Q: Which surface of the target, ribosome-binding factor A from Thermoprotei, does this minibinder cover?

Target: MEKGILLNKLTRAEEALRKVVVPGYNIDVISSGIVSKLRISNDGRKLAVYLNFSSKEPACLFRRFISDTVWSTIAENIRDTLVNISLFDEVLVLDDSSESLLIQLE

Starting binder: MIERLRELANESENVVKHRTDEASIGNEHVTNEVYVLILDGELYSIRISTEDSEVSVDLYPLVEDLDDEPEQINDAEEIIEFLEERQ

Here is the predicted structure of the unmutated complex.
């Protein structure tokens, strides 16, 4: 798939994620750095969303106060948002540090 | 070396997208600078992340294949060398 098309899909995914807020805070998951990376498959059908979930480096205090249930809510909201824009057949939400799958949409 | 990386990225003709995001939560400040580049026909991202006073940098490929192992560069000097080799 053309690189411009892949970049456009990544950009549209990013724009959609700017509407997902961190529960308990007035800040979106992109601006907060909670979403650390977006990567796309060669055919443009799969999106991988990486979260700063289990960082071993305690640089940011607000991430230390986010509970496991809030992280699960964030991951579900990300998945739901990306399903609704209908750009991808599959969305993976991963922990950036371990690359462990948090949530997968088929 | 971080400032040198910023200079190279800001002047690079290979950058096709650049964003900077900032957030303040209480007394904490978070910034993320992201540069998307096309190098040798492939899409890469450079991220410069600041959380409080800690800075991290990454260069990583944006496109993944099922059989590919993505290579990331997490050191500013190595990223600079990577960019300079592909001018």
């Amino acid at each position: 798939m053309e690189k411009g098309i892949l970049l456009n899909k990544l950009t549209r995914a990013e724009e959609a994620l700017r509407k997902v807020v961190v529960p308990g805070y007035n800040i979106d998951v992109i601006s907060s750095g909670i979403v650390s990376k977006l990567r796309i498959s060669n055919d443009g059908r799969k999106l991988a969303v990486y979260l700063n979930f289990s960082s071993k480096e305690p640089a940011c205090l607000f991430r230390r106060f986010i509970s496991d249930t809030v992280w699960s809510t964030i991951a579900e909201n990300i998945r739901d948002t990306l399903v609704n824009i209908s750009l991808f057949d599959e969305v993976l939400v991963l922990d950036d540090s371990s690359e462990s799958l948090l949530i997968q949409l088929e | 070396m971080i400032e040198r990386l910023r200079e190279l990225a800001n002047e690079s003709e290979n950058v096709v997208k650049h964003r900077t995001d900032e957030a303040s939560i209480g007394n904490e400040h978070v910034t993320n600078e992201v540069y998307v580049l096309i190098l040798d026909g492939e899409l890469y991202s450079i991220r410069i992340s600041t959380e409080d006073s800690e800075v991290s940098v990454d260069l990583y490929p944006l496109v993944e294949d099922l059989d590919d192992e993505p290579e990331q560069i997490n050191d500013a000097e190595e990223i600079i060398e990577f960019l300079e080799e592909r001018q």

A: It covers the first helix, the strand from S36 to S41 and a patch around L61. All structures and outcomes here are model predictions, untested by experiment. Named residues such as R39 are the target's unless assigned to the binder; “positions” are always the binder's. The template is the best design so far.

Q: Trial 1 makes R to E at position 19, D to G at 21 and D to N at 65. What happens?

A: The arginine pairs with E14, the first aspartate with R18, and the second grazes N42. The set is predicted to diminish binding. Asparagine hydrogen-bonds to N42 and glutamate takes over the R18 bridge, but it sits near E14, possibly repelling it.

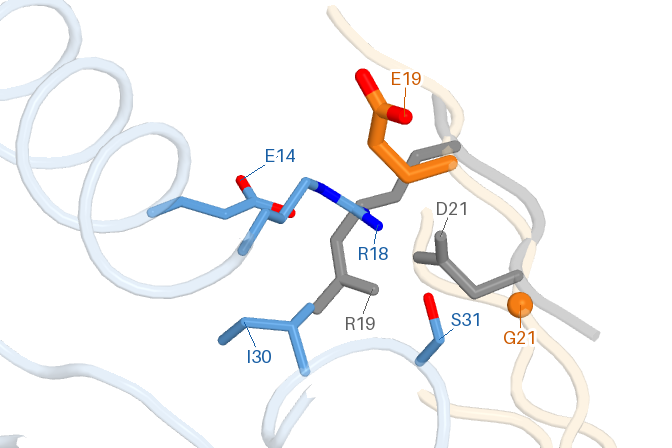
R to E at position 19 and D to G at 21 near E14, R18 and S31, with old side chains gray, new ones orange and target residues blue. Here and below, any dashes link polar atoms that lie close in one sampled model; the text follows the consensus of the predictions, so the two can differ.

Q: And trial 2, E to P at position 54 and P to E at 70?

A: The glutamate rests on A59, and the proline brushes R39. The calculation disfavors the pair. Position 70 gains nothing, while proline at 54 loses contact and may distort its strand.

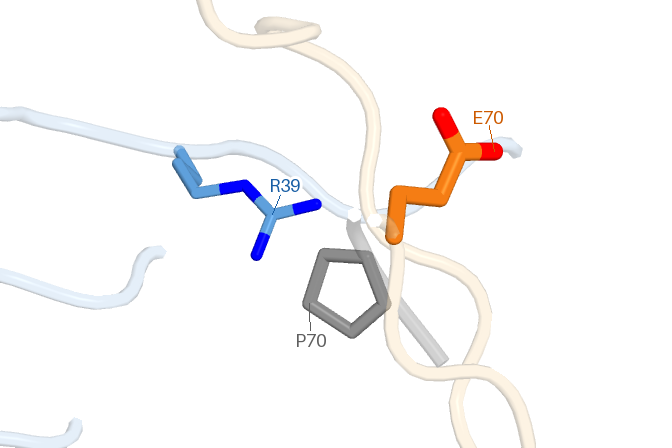
P to E at position 70, beside R39.

Q: Trial 3 has K to W at position 17, D to E at 21 and A to T at 23.

A: Originally these contact T11 and E14, R18 and S31, and I27, respectively. The result is computed to be unfavorable. Positions 21 and 23 keep their partners, but tryptophan loses lysine's hydrogen bond and salt bridge, and may be too bulky.

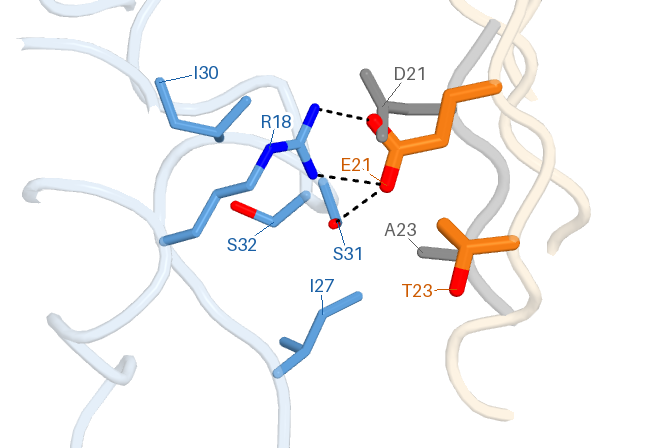
D to E at position 21 and A to T at 23, near R18, I27 and S31.

Q: What about trial 4: K to N at position 17, E to R at 51 and E to D at 64?

A: Lysine holds T11 and E14, while the glutamates bridge to R63 and R39. These mutations are predicted to be harmless. Aspartate keeps the R39 bridge, arginine meets P58, and asparagine loses contact, suggesting the lysine's bonds are dispensable.

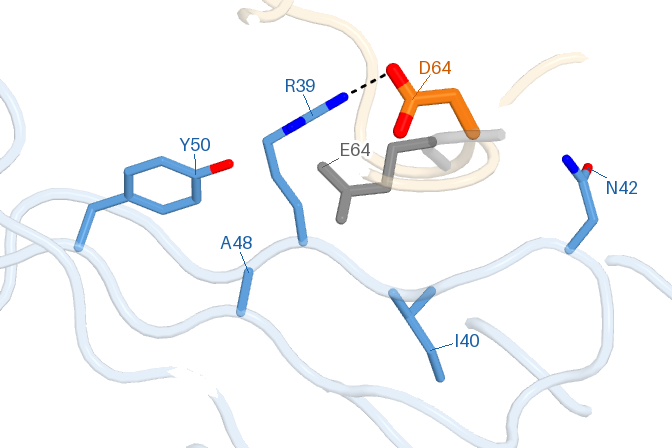
E to D at position 64, with R39, I40 and N42.

Q: Trial 5 brings V to I at position 16 and Y to R at 60.

A: Valine lies against L7, and tyrosine against K37 and R39. This design is far less likely to bind, by the model, which finds no reliable placement for it. Arginine may be repelled by those positive neighbours, though neither mutation is isolated.

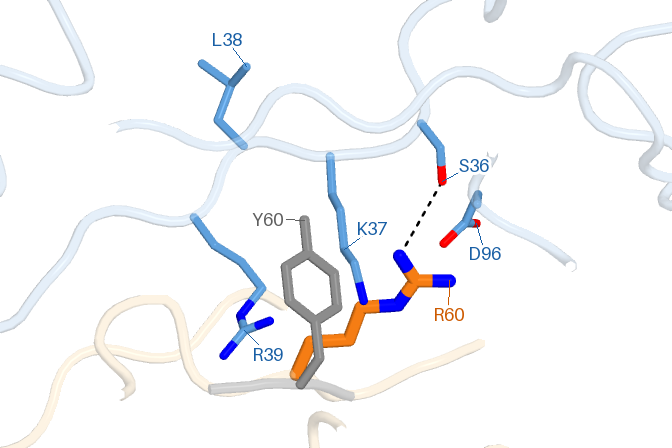
Y to R at position 60, near K37 and R39.

Q: How does trial 6 fare, with Y to E at position 60, E to M at 64 and L to F at 66?

A: Tyrosine covers K37 and R39, glutamate bridges to R39, and leucine grazes K46. The combination is predicted to be harmful. Position 60 gains bridges to K37 and R39, and phenylalanine reaches A48 and L92. These may not repay losing the tyrosine ring and position 64's bonds to R39 and N42.

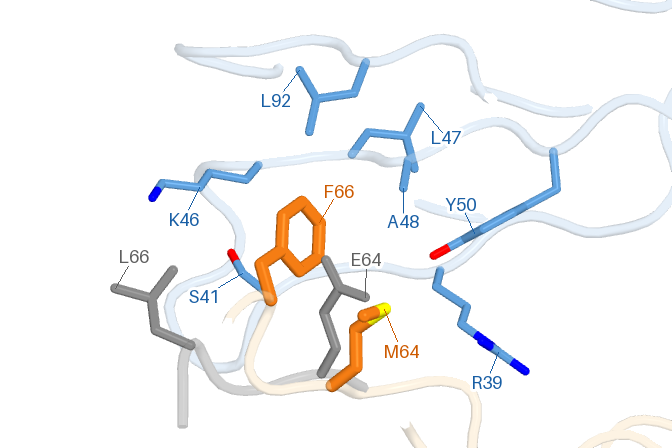
E to M at position 64 and L to F at 66, near R39, K46 and L92.

Q: Trial 7 is R to K at position 19 and G to E at 41.

A: Arginine pairs with E14, and glycine scarcely reaches K3. Predicted binding is essentially unchanged. Lysine preserves the charge and bridge, and a new backbone bond to K3 may offset position 42's lost bridge to it.

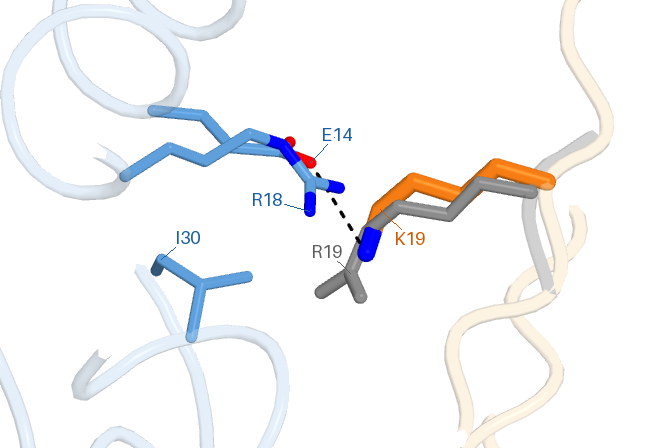
R to K at position 19, between E14 and R18.

Q: And trial 8, E to N at position 51 and L to M at 62?

A: Glutamate touches A59, C60 and R63, while leucine sits against L10. The calculation is indifferent. Asparagine shifts to P58, and methionine, also hydrophobic, appears to fill leucine's role.

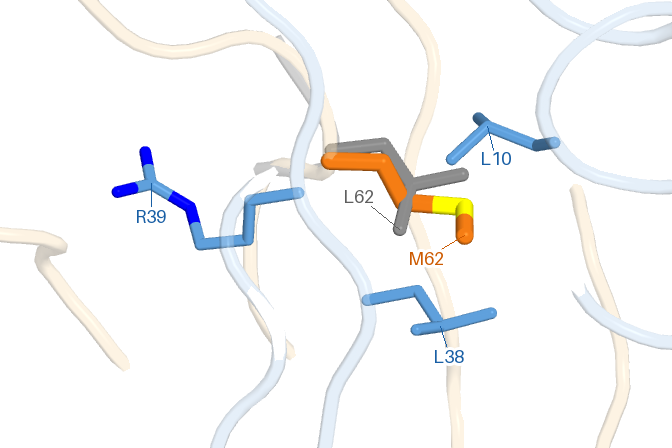
L to M at position 62, beside L10.

Q: Trial 9 combines E to Y at position 28, Y to L at 60 and V to G at 63.

A: The old residues contact L61, K37 and R39, and L6 and N42, respectively. Binding is predicted to diminish sharply. The new tyrosine adds F65 and leucine keeps its partners, but glycine abandons L6 and may loosen the loop, where position 64 loses its R39 bridge.

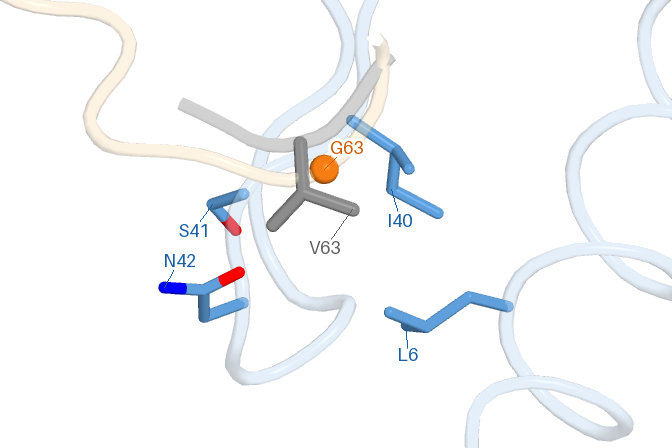
V to G at position 63, near L6 and N42.

Q: What of trial 10, T to I at position 31 and E to D at 64?

A: Threonine has no lasting target contact; glutamate bridges to R39 and bonds through its backbone to I40 and N42. The pair is predicted to boost binding and becomes the template. The shorter aspartate keeps those bonds, perhaps making room for the binder's L66, which settles against R39, I40 and S41. Isoleucine makes no steady contact, so its contribution is unclear.

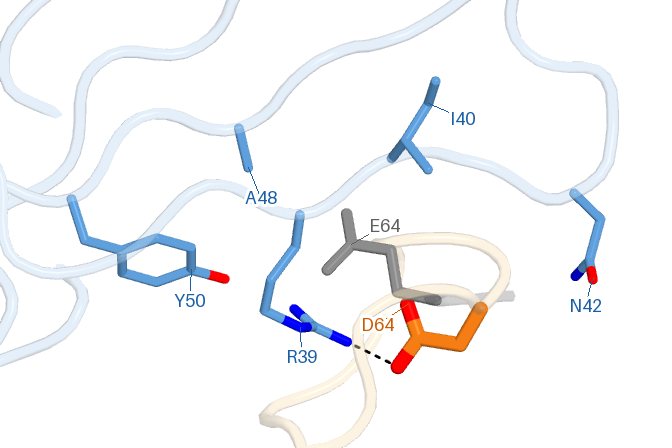
E to D at position 64, among R39, I40 and N42.

Q: Trial 11 tries R to N at position 47 and L to F at 66.

A: Arginine bonds to the S36 backbone, and leucine nestles among R39, I40, S41, K46 and A48. The mutations are computed to be neutral, probably because both replacements retain those contacts.

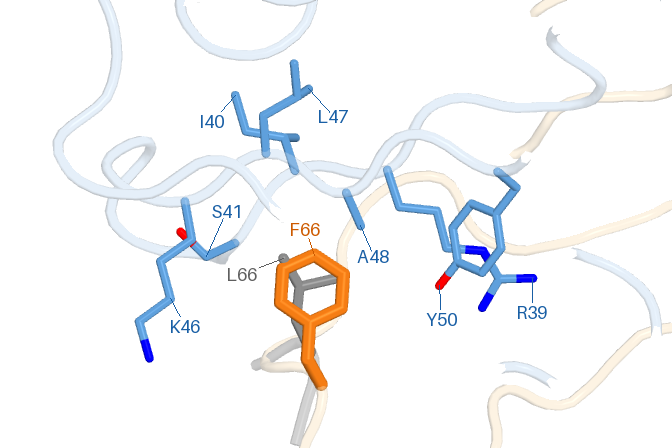
L to F at position 66, near R39, K46 and A48.

Q: And trial 12, D to F at position 64 and P to E at 70?

A: Both old residues contact R39. The changes are predicted to be harmless. Phenylalanine spreads over the site that the binder's L66 uses, possibly compensating for the lost bridge, while glutamate approaches the like-charged E99.

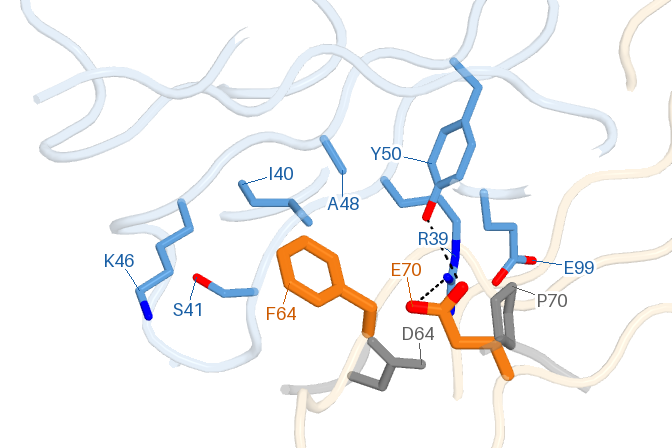
D to F at position 64 and P to E at 70, near R39, A48 and E99.

Q: Trial 13 makes V to A at position 30, E to N at 51 and P to V at 70.

A: Valine skims S31, S32 and C60, glutamate contacts A59, C60 and R63, and proline leans on R39. The calculation favors this set, which becomes the template. Alanine fits against A59 and L61, and asparagine bonds to the P58 backbone. The new valine contacts K37, R39, Y50 and E99, where its backbone, unlike proline's, can donate a hydrogen bond. Closer fit at both sites plausibly explains the gain.

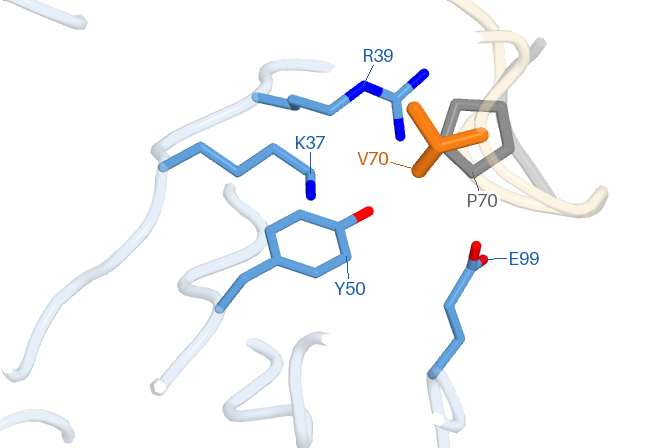
P to V at position 70, with K37, R39, Y50 and E99.

Q: How about trial 14: E to K at position 22, I to V at 25 and E to P at 69?

A: The glutamates graze S31 and rest on E99, respectively; isoleucine touches Y25, L61, F62 and F65. The model sees little difference. Lysine stays peripheral and proline eases off E99, while valine loses only Y25, apparently keeping enough hydrophobic contact.

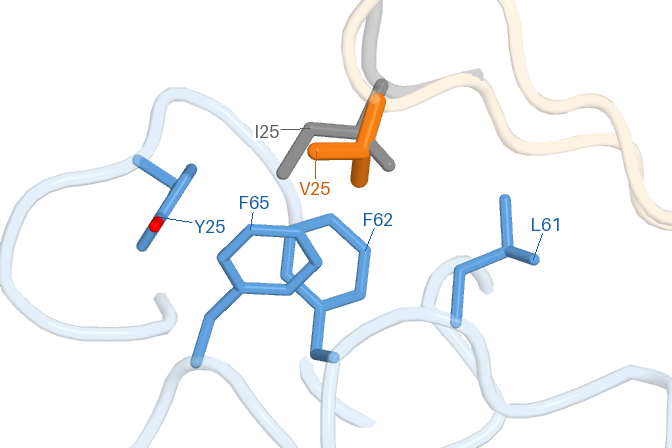
I to V at position 25, near Y25, L61, F62 and F65.

Q: Trial 15 has V to T at position 55, L to M at 62 and E to P at 69.

A: These sit near P58, against L10 and against E99. Together the mutations are computed to be unfavorable. Threonine and methionine keep similar contacts, but proline retreats, and positions 64 and 65 lose hydrogen bonds to N42, suggesting a shifted loop.

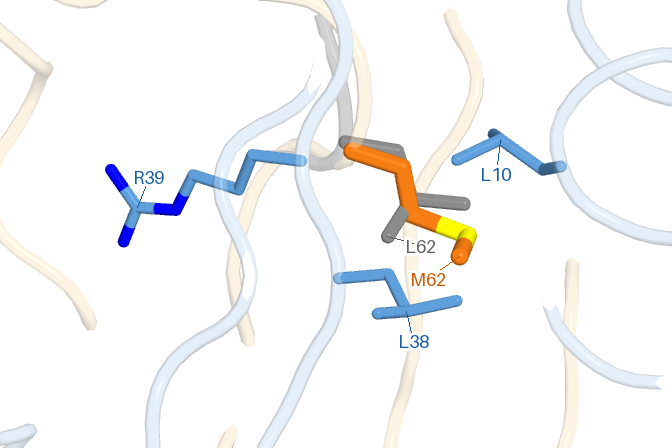
L to M at position 62, with L10, L38 and R39.

Q: And trial 16, T to S at position 50 and D to S at 68?

A: Threonine brushes P58 and A59, and aspartate brushes E99. The pair is predicted to be harmless, probably because the serines are equally peripheral.

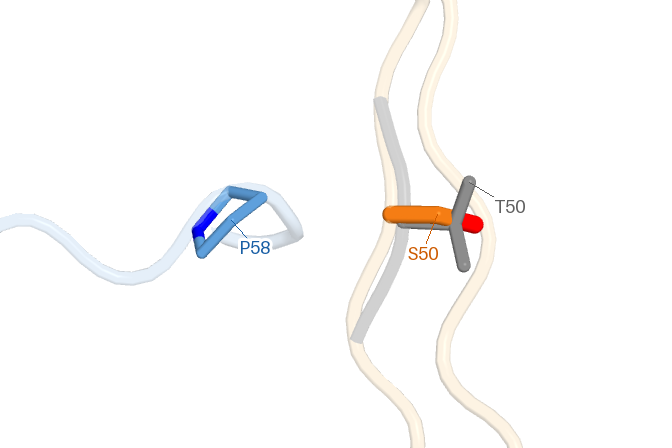
T to S at position 50, beside P58.

Q: Which design is best overall?

A: Trial 13's, which also carries trial 10's mutations. It is far more likely to bind than the start, by the model, and its predicted interface is confident.

Final binder: MIERLRELANESENVVKHRTDEASIGNEHAINEVYVLILDGELYSIRISTNDSEVSVDLYPLVDDLDDEVEQINDAEEIIEFLEERQ

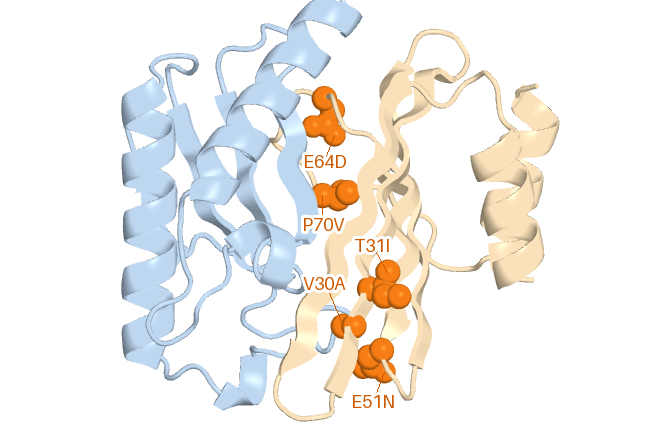
The final complex, with the target pale blue, the binder pale orange and mutated side chains as orange spheres.

Q: What does this target want from a binder?

A: The predictions favor backbone hydrogen bonds from positions 61, 62 and 64 to R39, I40 and N42. Around them belong hydrophobic side chains: position 62 against L10, 63 against L6, 66 near A48 and 70 near Y50. Aspartate suits 64, though phenylalanine is tolerated.

Elsewhere they favor a hydrophobic residue at 25 against L61, F62 and F65, alanine at 30, asparagine at 51, a positive charge at 19 for E14 and an acid at 21 for R18.

They discourage replacing the tyrosine at 60, or placing glycine at 63 or proline at 54. These mutations always accompany others, so each warning is an inference.